Editing a minibinder against the probable GTP-binding protein EngB

The target is the bacterial probable GTP-binding protein EngB.

Target sequence: MSVIKKVQFIKSAVNPKDYPQPKYPEVAVVGRSNVGKSSLINAIFKRNIAKVSSSPGKTRLINFFLLNDRISFVDLPGYGYAAVSKAERAKWKKMIEKYFQTRENLSLVIMLVDSRHPPTKLDIMMKEWLEDLGIPYIVVATKADKLNQSEKARTKKVIRETLGLPKDFPVFLTSAKEGTGIKELMSYVLDFLTEERSHKSVI

Starting binder sequence: MKLSKKYFEKRARIFYRLVKFLIRKYGLKKGPAPPLFYALRYFLRRYRKSKLEFDEETKEILKILEEVYDEIEK

Computed backbone of the complex, before any changes:
Amino acid sequence: MSVIKKVQFIKSAVNPKDYPQPKYPEVAVVGRSNVGKSSLINAIFKRNIAKVSSSPGKTRLINFFLLNDRISFVDLPGYGYAAVSKAERAKWKKMIEKYFQTRENLSLVIMLVDSRHPPTKLDIMMKEWLEDLGIPYIVVATKADKLNQSEKARTKKVIRETLGLPKDFPVFLTSAKEGTGIKELMSYVLDFLTEERSHKSVI
Amino acid sequence: MKLSKKYFEKRARIFYRLVKFLIRKYGLKKGPAPPLFYALRYFLRRYRKSKLEFDEETKEILKILEEVYDEIEK
């Protein structure tokens, strides 16, 4: 049973003046380009909304969604795309910095890493940035369908060691292709953000 | 990077909402609380180093957050 029953695209924005009113608890998703963020978001939503917002060659935008009429969900543009200039990376960084520093209702960040590789230097920098700002976050390893059971266990250990995380720090393994881990992830996120118990928490 | 007074006030209110909700629902160390406690640690370190003056509401929130964090560290 899906914990996300309704999804509404609200708007895209670049600058704080264009963000929607900060009415709901907010979770944002961030990760390195090509980590599988769009596929994961579409699997969470059970629709192909995020692919439109992530199309190559389009202006990099912050995309706002409303889940279950109660949760703001934000798709942040990916970092570390090799084909962009130094100037474009700086412009991207400034846009994300303004979002993190000005967004009044941002409560949690889902930081994506690729389960098949140790977190990158850019992932470490993002983790440190979130910690410097005092923003709660969890780690989600994508593309876990590519791993056997031994690799899955090793991957969580590598992620925690590389990012310097405590043993009880939340690390979720997900596969958009298989749909695995997504219900567990979103039940956790909803339990973190809302007073209502999810069906998963009851069941 | 330097954090503004306005930023600290915003974060304190977010932490207060989450702490009040999560601790009442799940207790100090249960449920989905770990990301909150790790972030609170870094936030309070930055607050203690700051020389900023805050309004009375924010001061009361920060006092509560420090008390909660101290209890968790026990």

All structures and effects on binding described here come from computational prediction, not from measurement.

The first mutant has isoleucine in place of Phe21, in the binder's first helix. After this edit, the predicted affinity for the target is higher. Both side chains rest against target Thr194 and Glu195, so the gain may come from adjustments elsewhere. Binder Lys10 gains a salt bridge to target Glu104, Phe15 reaches target Gly134, and Arg17 bonds to the backbone of target Leu193, although binder Leu22, Lys25 and Pro32 give up contacts. This mutant becomes the template, the best design so far and the one on which further edits are made.

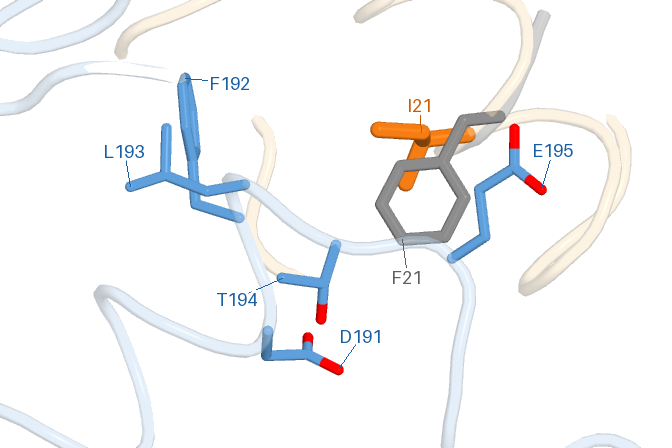
Isoleucine (new side chain, orange) in place of Phe21 (old side chain, gray), with target residues Asp191 to Glu195 in blue. Only one of the repeated predictions is pictured each time, with dashes for its possible hydrogen bonds; the text follows the consensus of the predictions, so the two can differ.

For the mutant with isoleucine in place of Met1, leucine in place of Tyr7 and valine in place of Ala33, we'd expect binding to be far weaker than the template's. Tyr7, in the first helix, lies against target Gln101 and Leu133 and hydrogen-bonds to the latter's backbone. Leucine has no hydroxyl and keeps only the glutamine contact. Binder Arg11 also loses its bond to the backbone of target Leu106. Residue 1 shifts to target Trp129 and Leu133, while Val33 makes no lasting contact. The lost hydrogen bonds are a plausible cause, but no single edit can be blamed. The template is unchanged.

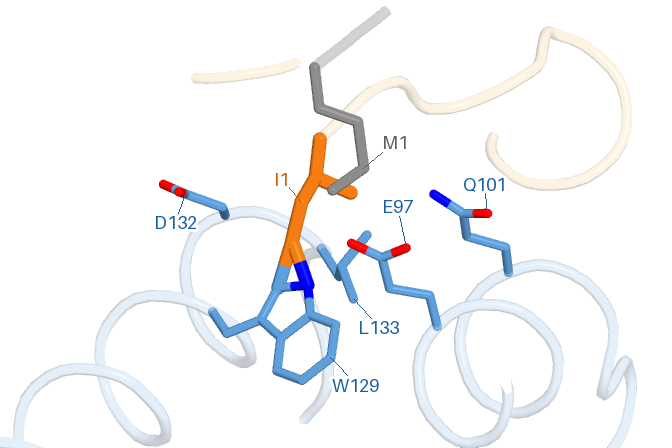
Isoleucine in place of Met1, with target Glu97, Gln101, Trp129 and Leu133.

Methionine in place of Pro34, early in the second helix, appears in the prediction to improve binding. Proline only grazes the target, whereas methionine lies against Pro166, Asp168 and Phe169 in a target loop. Binder Leu22 also regains its contact with target Phe192. The longer, flexible side chain probably covers a partly nonpolar surface that proline cannot reach. Met34 joins the template.

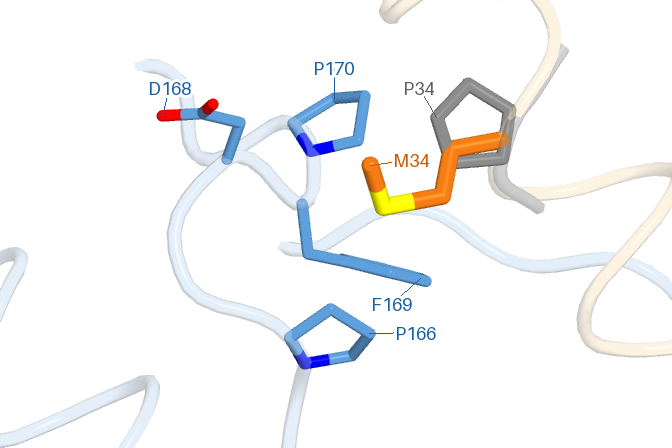
Methionine in place of Pro34, with target Pro166, Asp168, Phe169 and Pro170.

With valine in place of Ile64, the computed affinity holds steady. This position in the third helix has no sustained contact with the target in either form. Binder Met1 and Ile14 shed some packing at no evident cost, and the template keeps Ile64.

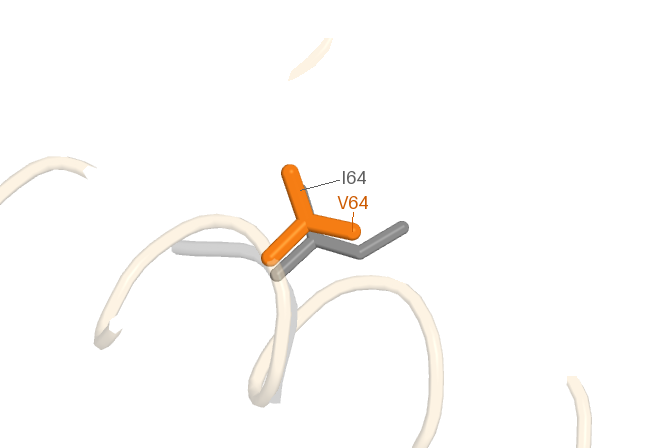
Valine in place of Ile64, with no target residue near enough to be drawn.

The mutant with tryptophan in place of Tyr7, asparagine in place of Ile14 and phenylalanine in place of Lys25 probably binds worse, according to the prediction. All three sit in the first helix. Trp7 bonds to the backbone of target Gln101 but lets go of target Leu133. Asn14 trades packing along the target loop from Glu104 to Ser107 for hydrogen bonds. Phe25 touches target Arg197 but cannot replace lysine's salt bridge to target Asp191 or its bonds to the target backbone. Any of these exchanges could be costly, and none is kept.

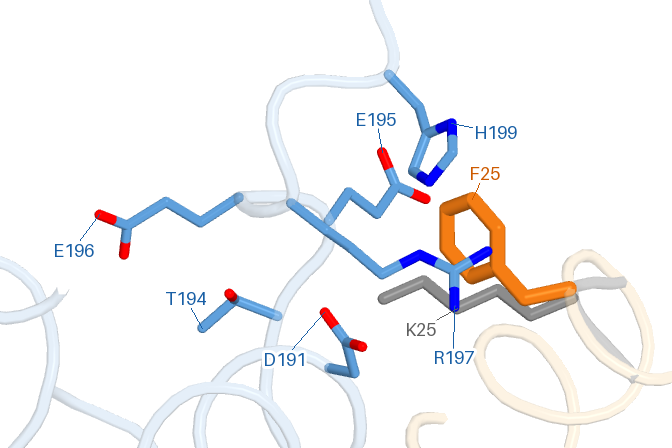
Phenylalanine in place of Lys25, with target Asp191, Thr194, Glu195 and Arg197.

Combining phenylalanine in place of Leu18, proline in place of Met34 and arginine in place of Tyr38 is predicted to reduce affinity greatly compared with the template. Tyr38, in the second helix, hydrogen-bonds to target Glu131 and nestles among target Tyr137, Leu165, Pro166 and Phe169. Arginine forms a salt bridge with that glutamate, but loses most of the packing and brings its positive charge near target Lys127. Pro34 undoes an earlier gain and so probably contributes. Phe18 keeps leucine's contacts and adds target Leu193. The mutant is set aside.

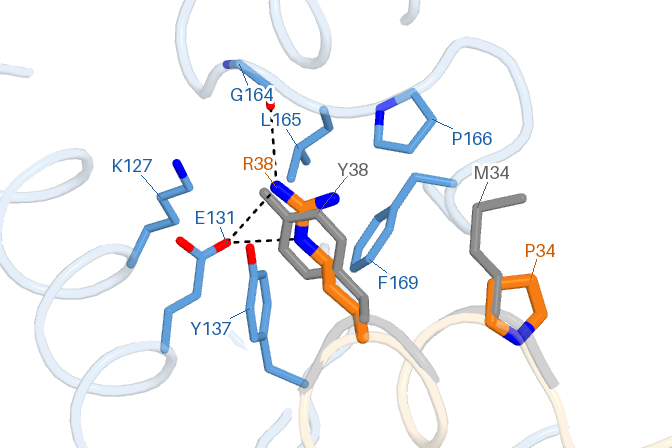
Arginine in place of Tyr38 and proline in place of Met34, with target Lys127, Glu131, Tyr137, Pro166 and Phe169.

After the edit to valine in place of Ile14, the modelled affinity is about the same. The shorter side chain still touches target Ser107 but no longer reaches target Glu104 or Asn105, while binder Ala39 picks up target Ile135. A smaller branched, nonpolar residue seems sufficient here, though it offers no advantage, and Ile14 stays.

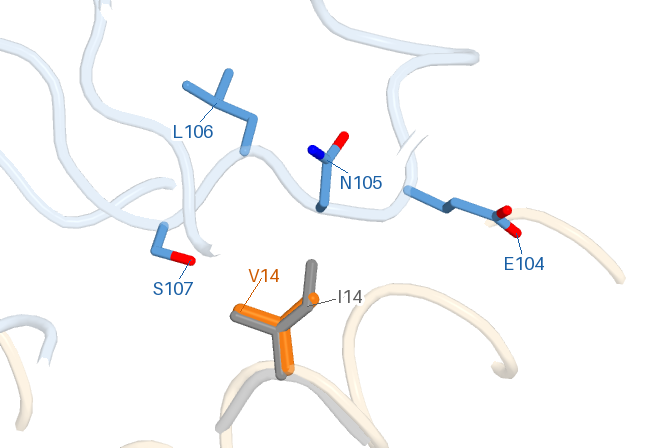
Valine in place of Ile14, with target residues Glu104 to Ser107.

For the mutant with aspartate in place of Arg11, we'd expect binding to be much weaker than the template's. Arginine extends from the first helix to hydrogen-bond with the backbone of target Leu106. The mutant cannot be placed reliably on the target, so its contacts are unknown. Aspartate is short, negatively charged and unable to donate such a bond, which suggests that the edit removes an anchor. The template retains Arg11.

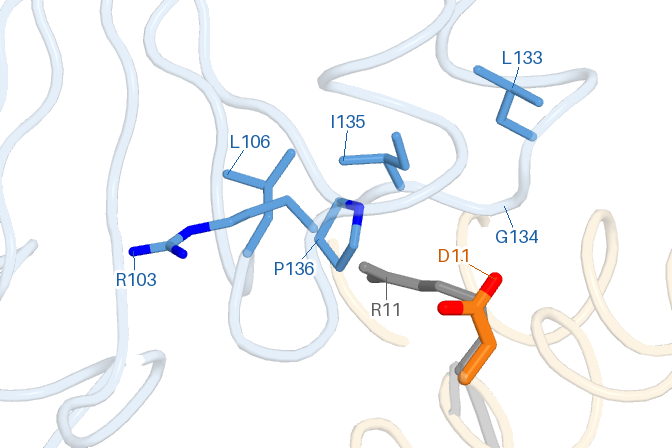
Aspartate in place of Arg11, laid onto the template's pose, with target Arg103, Leu106 and Leu133 to Pro136.

Asparagine in place of Lys10, together with tyrosine in place of Phe37 and phenylalanine in place of Tyr42, appears to improve the modelled binding. Asn10 stays against target Glu104 without lysine's salt bridge. In the second helix, residue 37 has no regular target partner before or after, and Phe42 meets target Glu131 as tyrosine does. Elsewhere, binder Phe15 gains target Pro136 and binder Met1 leaves target Leu133. These contacts do not clearly explain the gain or single out an edit. All three edits enter the template.

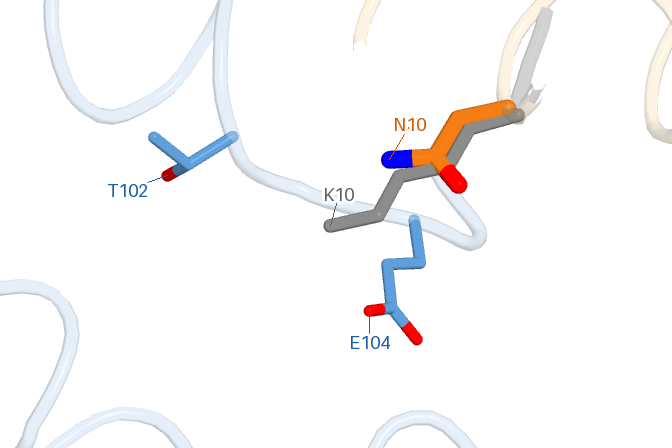
Asparagine in place of Lys10, with target Thr102 and Glu104.

With lysine in place of Arg11, leucine in place of Arg24 and isoleucine in place of Pro32, the predicted affinity goes down. Lys11 keeps the positive charge, yet loses the bond to target Leu106 and merely brushes the surface. Leu24 gives up only a glancing contact with target Glu195. Ile32, in the loop before the second helix, preserves the backbone hydrogen bond to target Tyr188 and adds packing there. Charge alone may therefore be insufficient at position 11, although the other edits prevent a firm conclusion. The template stands.

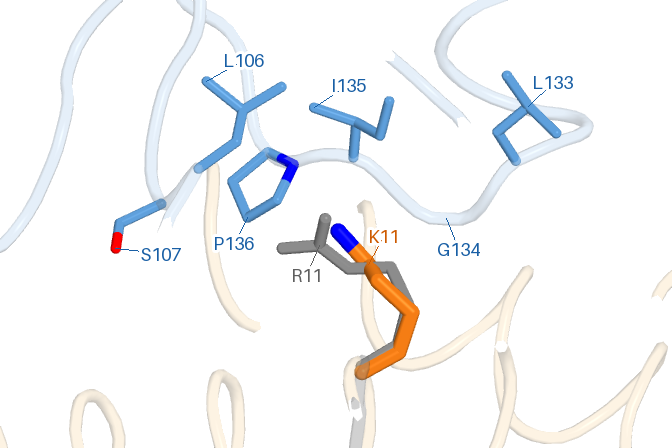
Lysine in place of Arg11, with target Leu106, Ser107 and Leu133 to Pro136.

The mutant with aspartate in place of Asn10, valine in place of Arg17 and aspartate in place of Tyr26, all in the first helix, is expected to bind worse. Asp10 sets a negative charge beside target Glu104. Val17 loses arginine's contact with target Pro25 and its bond to the backbone of target Leu193, and Asp26 loses a faint contact with target Asp191. Repulsion and the missing bond may both contribute. None of the edits is carried forward.

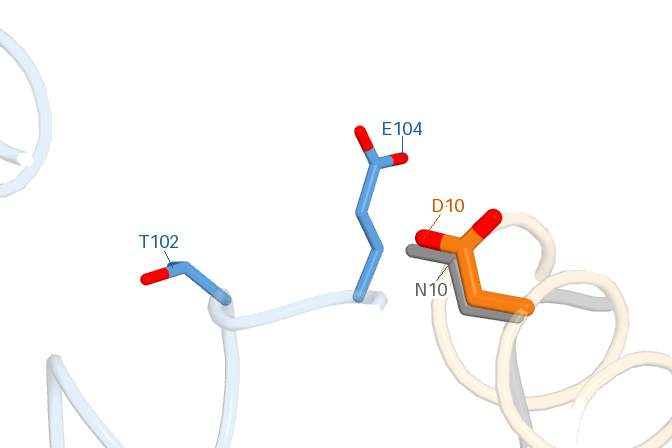
Aspartate in place of Asn10, with target Thr102 and Glu104.

Isoleucine in place of Leu3, methionine in place of Phe15 and phenylalanine in place of Leu22 are together predicted to reduce affinity relative to the template. Near the binder's amino terminus, Ile3 keeps target Leu133 but loses target Gln101. In the first helix, Met15 keeps target Pro136 but loses target Gly134, and Phe22 still meets target Phe192. Binder Met34 also slides from target Pro166 and Asp168 toward target Pro170. Since every edit preserves nonpolar character, shape is the likelier difficulty. The template stays as it is.

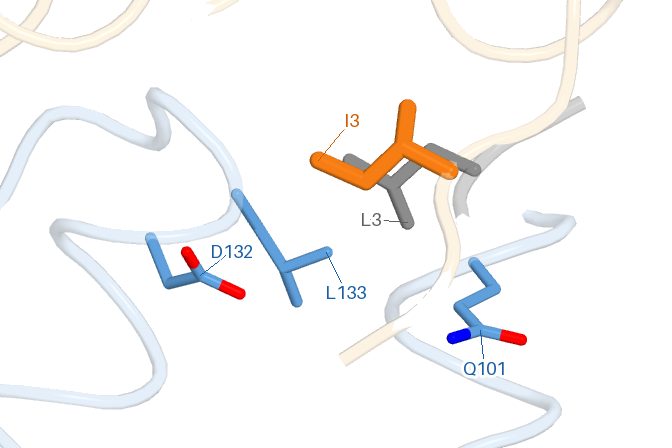
Isoleucine in place of Leu3, with target Gln101, Asp132 and Leu133.

After the edit to serine in place of Met1, the computed affinity is essentially unchanged. In this template the terminal methionine only skims the target around Gln101 and Leu133, and serine makes no persistent contact. There seems to be little to lose here, and Met1 remains.

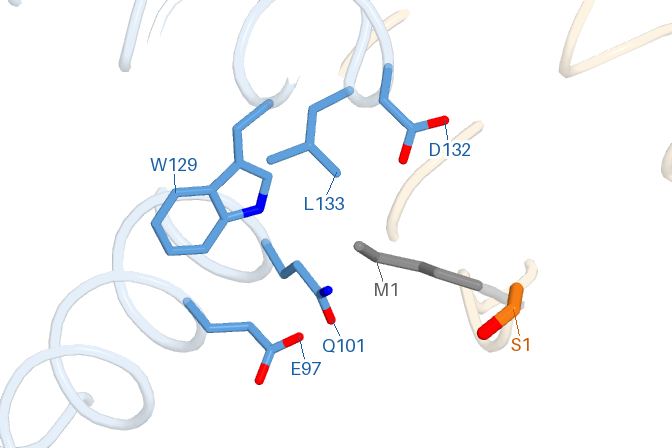
Serine in place of Met1, with target Glu97, Gln101, Trp129 and Leu133.

For the mutant with arginine in place of Ile14, asparagine in place of Lys25 and tyrosine in place of Leu36, we'd expect weaker binding than the template's. Arg14 exchanges packing against target Glu104 for a bond to its backbone, and Tyr36, like leucine, rests on target Phe192. Asn25 keeps the bonds to the backbone of target Asp191 and Thr194, but loses the salt bridge and the contacts with target Glu195 and Arg197. Binder Phe15 and Arg17 lose interactions too. Both mutants lacking Lys25 fare worse, which hints that its length and charge matter, but neither isolates it. These edits are dropped.

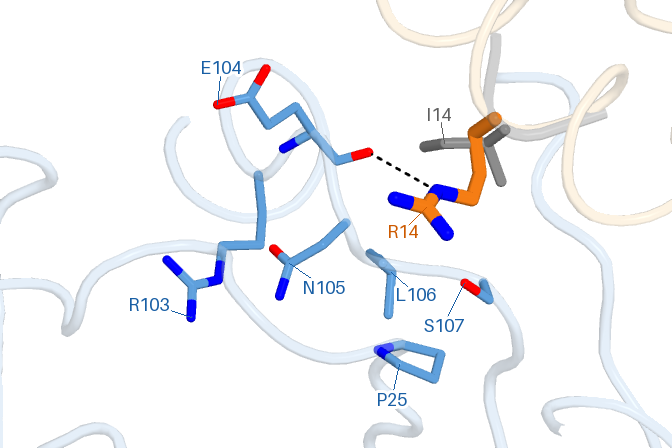
Arginine in place of Ile14, with target Pro25 and Arg103 to Ser107.

Lysine in place of Ala39, in the second helix, appears in the prediction to impair binding severely. Alanine sits against target Pro136. Lysine keeps that contact, adds target Ile135 and Tyr137, and forms a salt bridge with target Glu131, while binder Tyr38 loses target Leu165. The added contacts do not account for the result. A likely explanation is that a long, charged side chain crowds a close-fitting spot and must shed water at a cost the salt bridge cannot repay. Ala39 is kept.

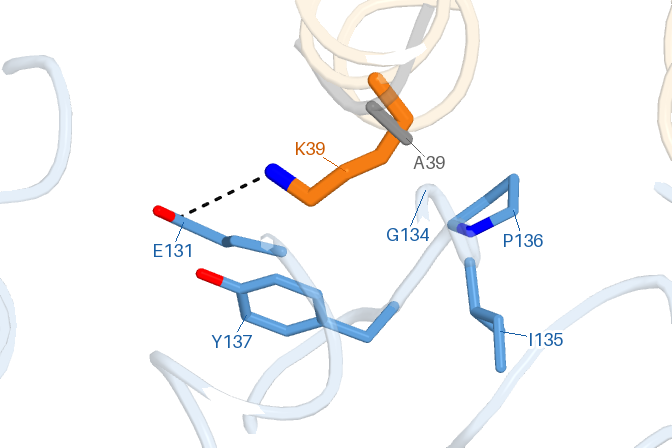
Lysine in place of Ala39, with target Glu131 and Gly134 to Tyr137.

The best design overall is the template carrying Asn10, Ile21, Met34, Tyr37 and Phe42. It is predicted to bind far better than the starting design, and its interface is modelled with confidence.

Final binder sequence: MKLSKKYFENRARIFYRLVKILIRKYGLKKGPAMPLYYALRFFLRRYRKSKLEFDEETKEILKILEEVYDEIEK

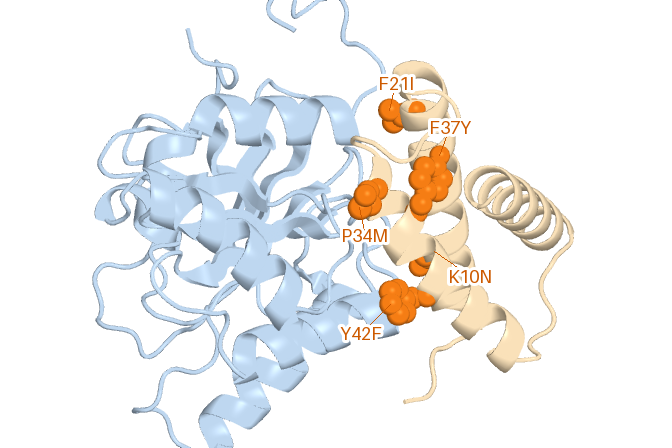
The whole final complex, with the target in pale blue, the binder in pale orange and the side chains that differ from the start as orange spheres.

Against EngB, the predictions favor a binder whose first two helices combine nonpolar packing with hydrogen bonds to the target's backbone. In the first helix, the clearest preferences are arginine at position 11, reaching target Leu106, and isoleucine over phenylalanine at 21. Position 14 accepts either isoleucine or valine. Combined edits suggest, less firmly, keeping Tyr7 and Arg17 for their bonds to the target backbone, Lys25 for target Asp191, Phe15 for target Gly134 and Pro136, and a neutral asparagine at 10. Leucines at 18, 22 and 36 cover target Phe192.

In the second helix, the predictions favor methionine at 34 to reach the target loop around Phe169, a small residue such as alanine at 39, and probably tyrosine at 38 to provide both packing and a bond to target Glu131. They argue against aspartate at 11 and lysine at 39 and, more tentatively, against placing like charges beside target Glu104 or Lys127. A new salt bridge is not in itself a reason to expect tighter binding, because the side chain that makes it must also fit.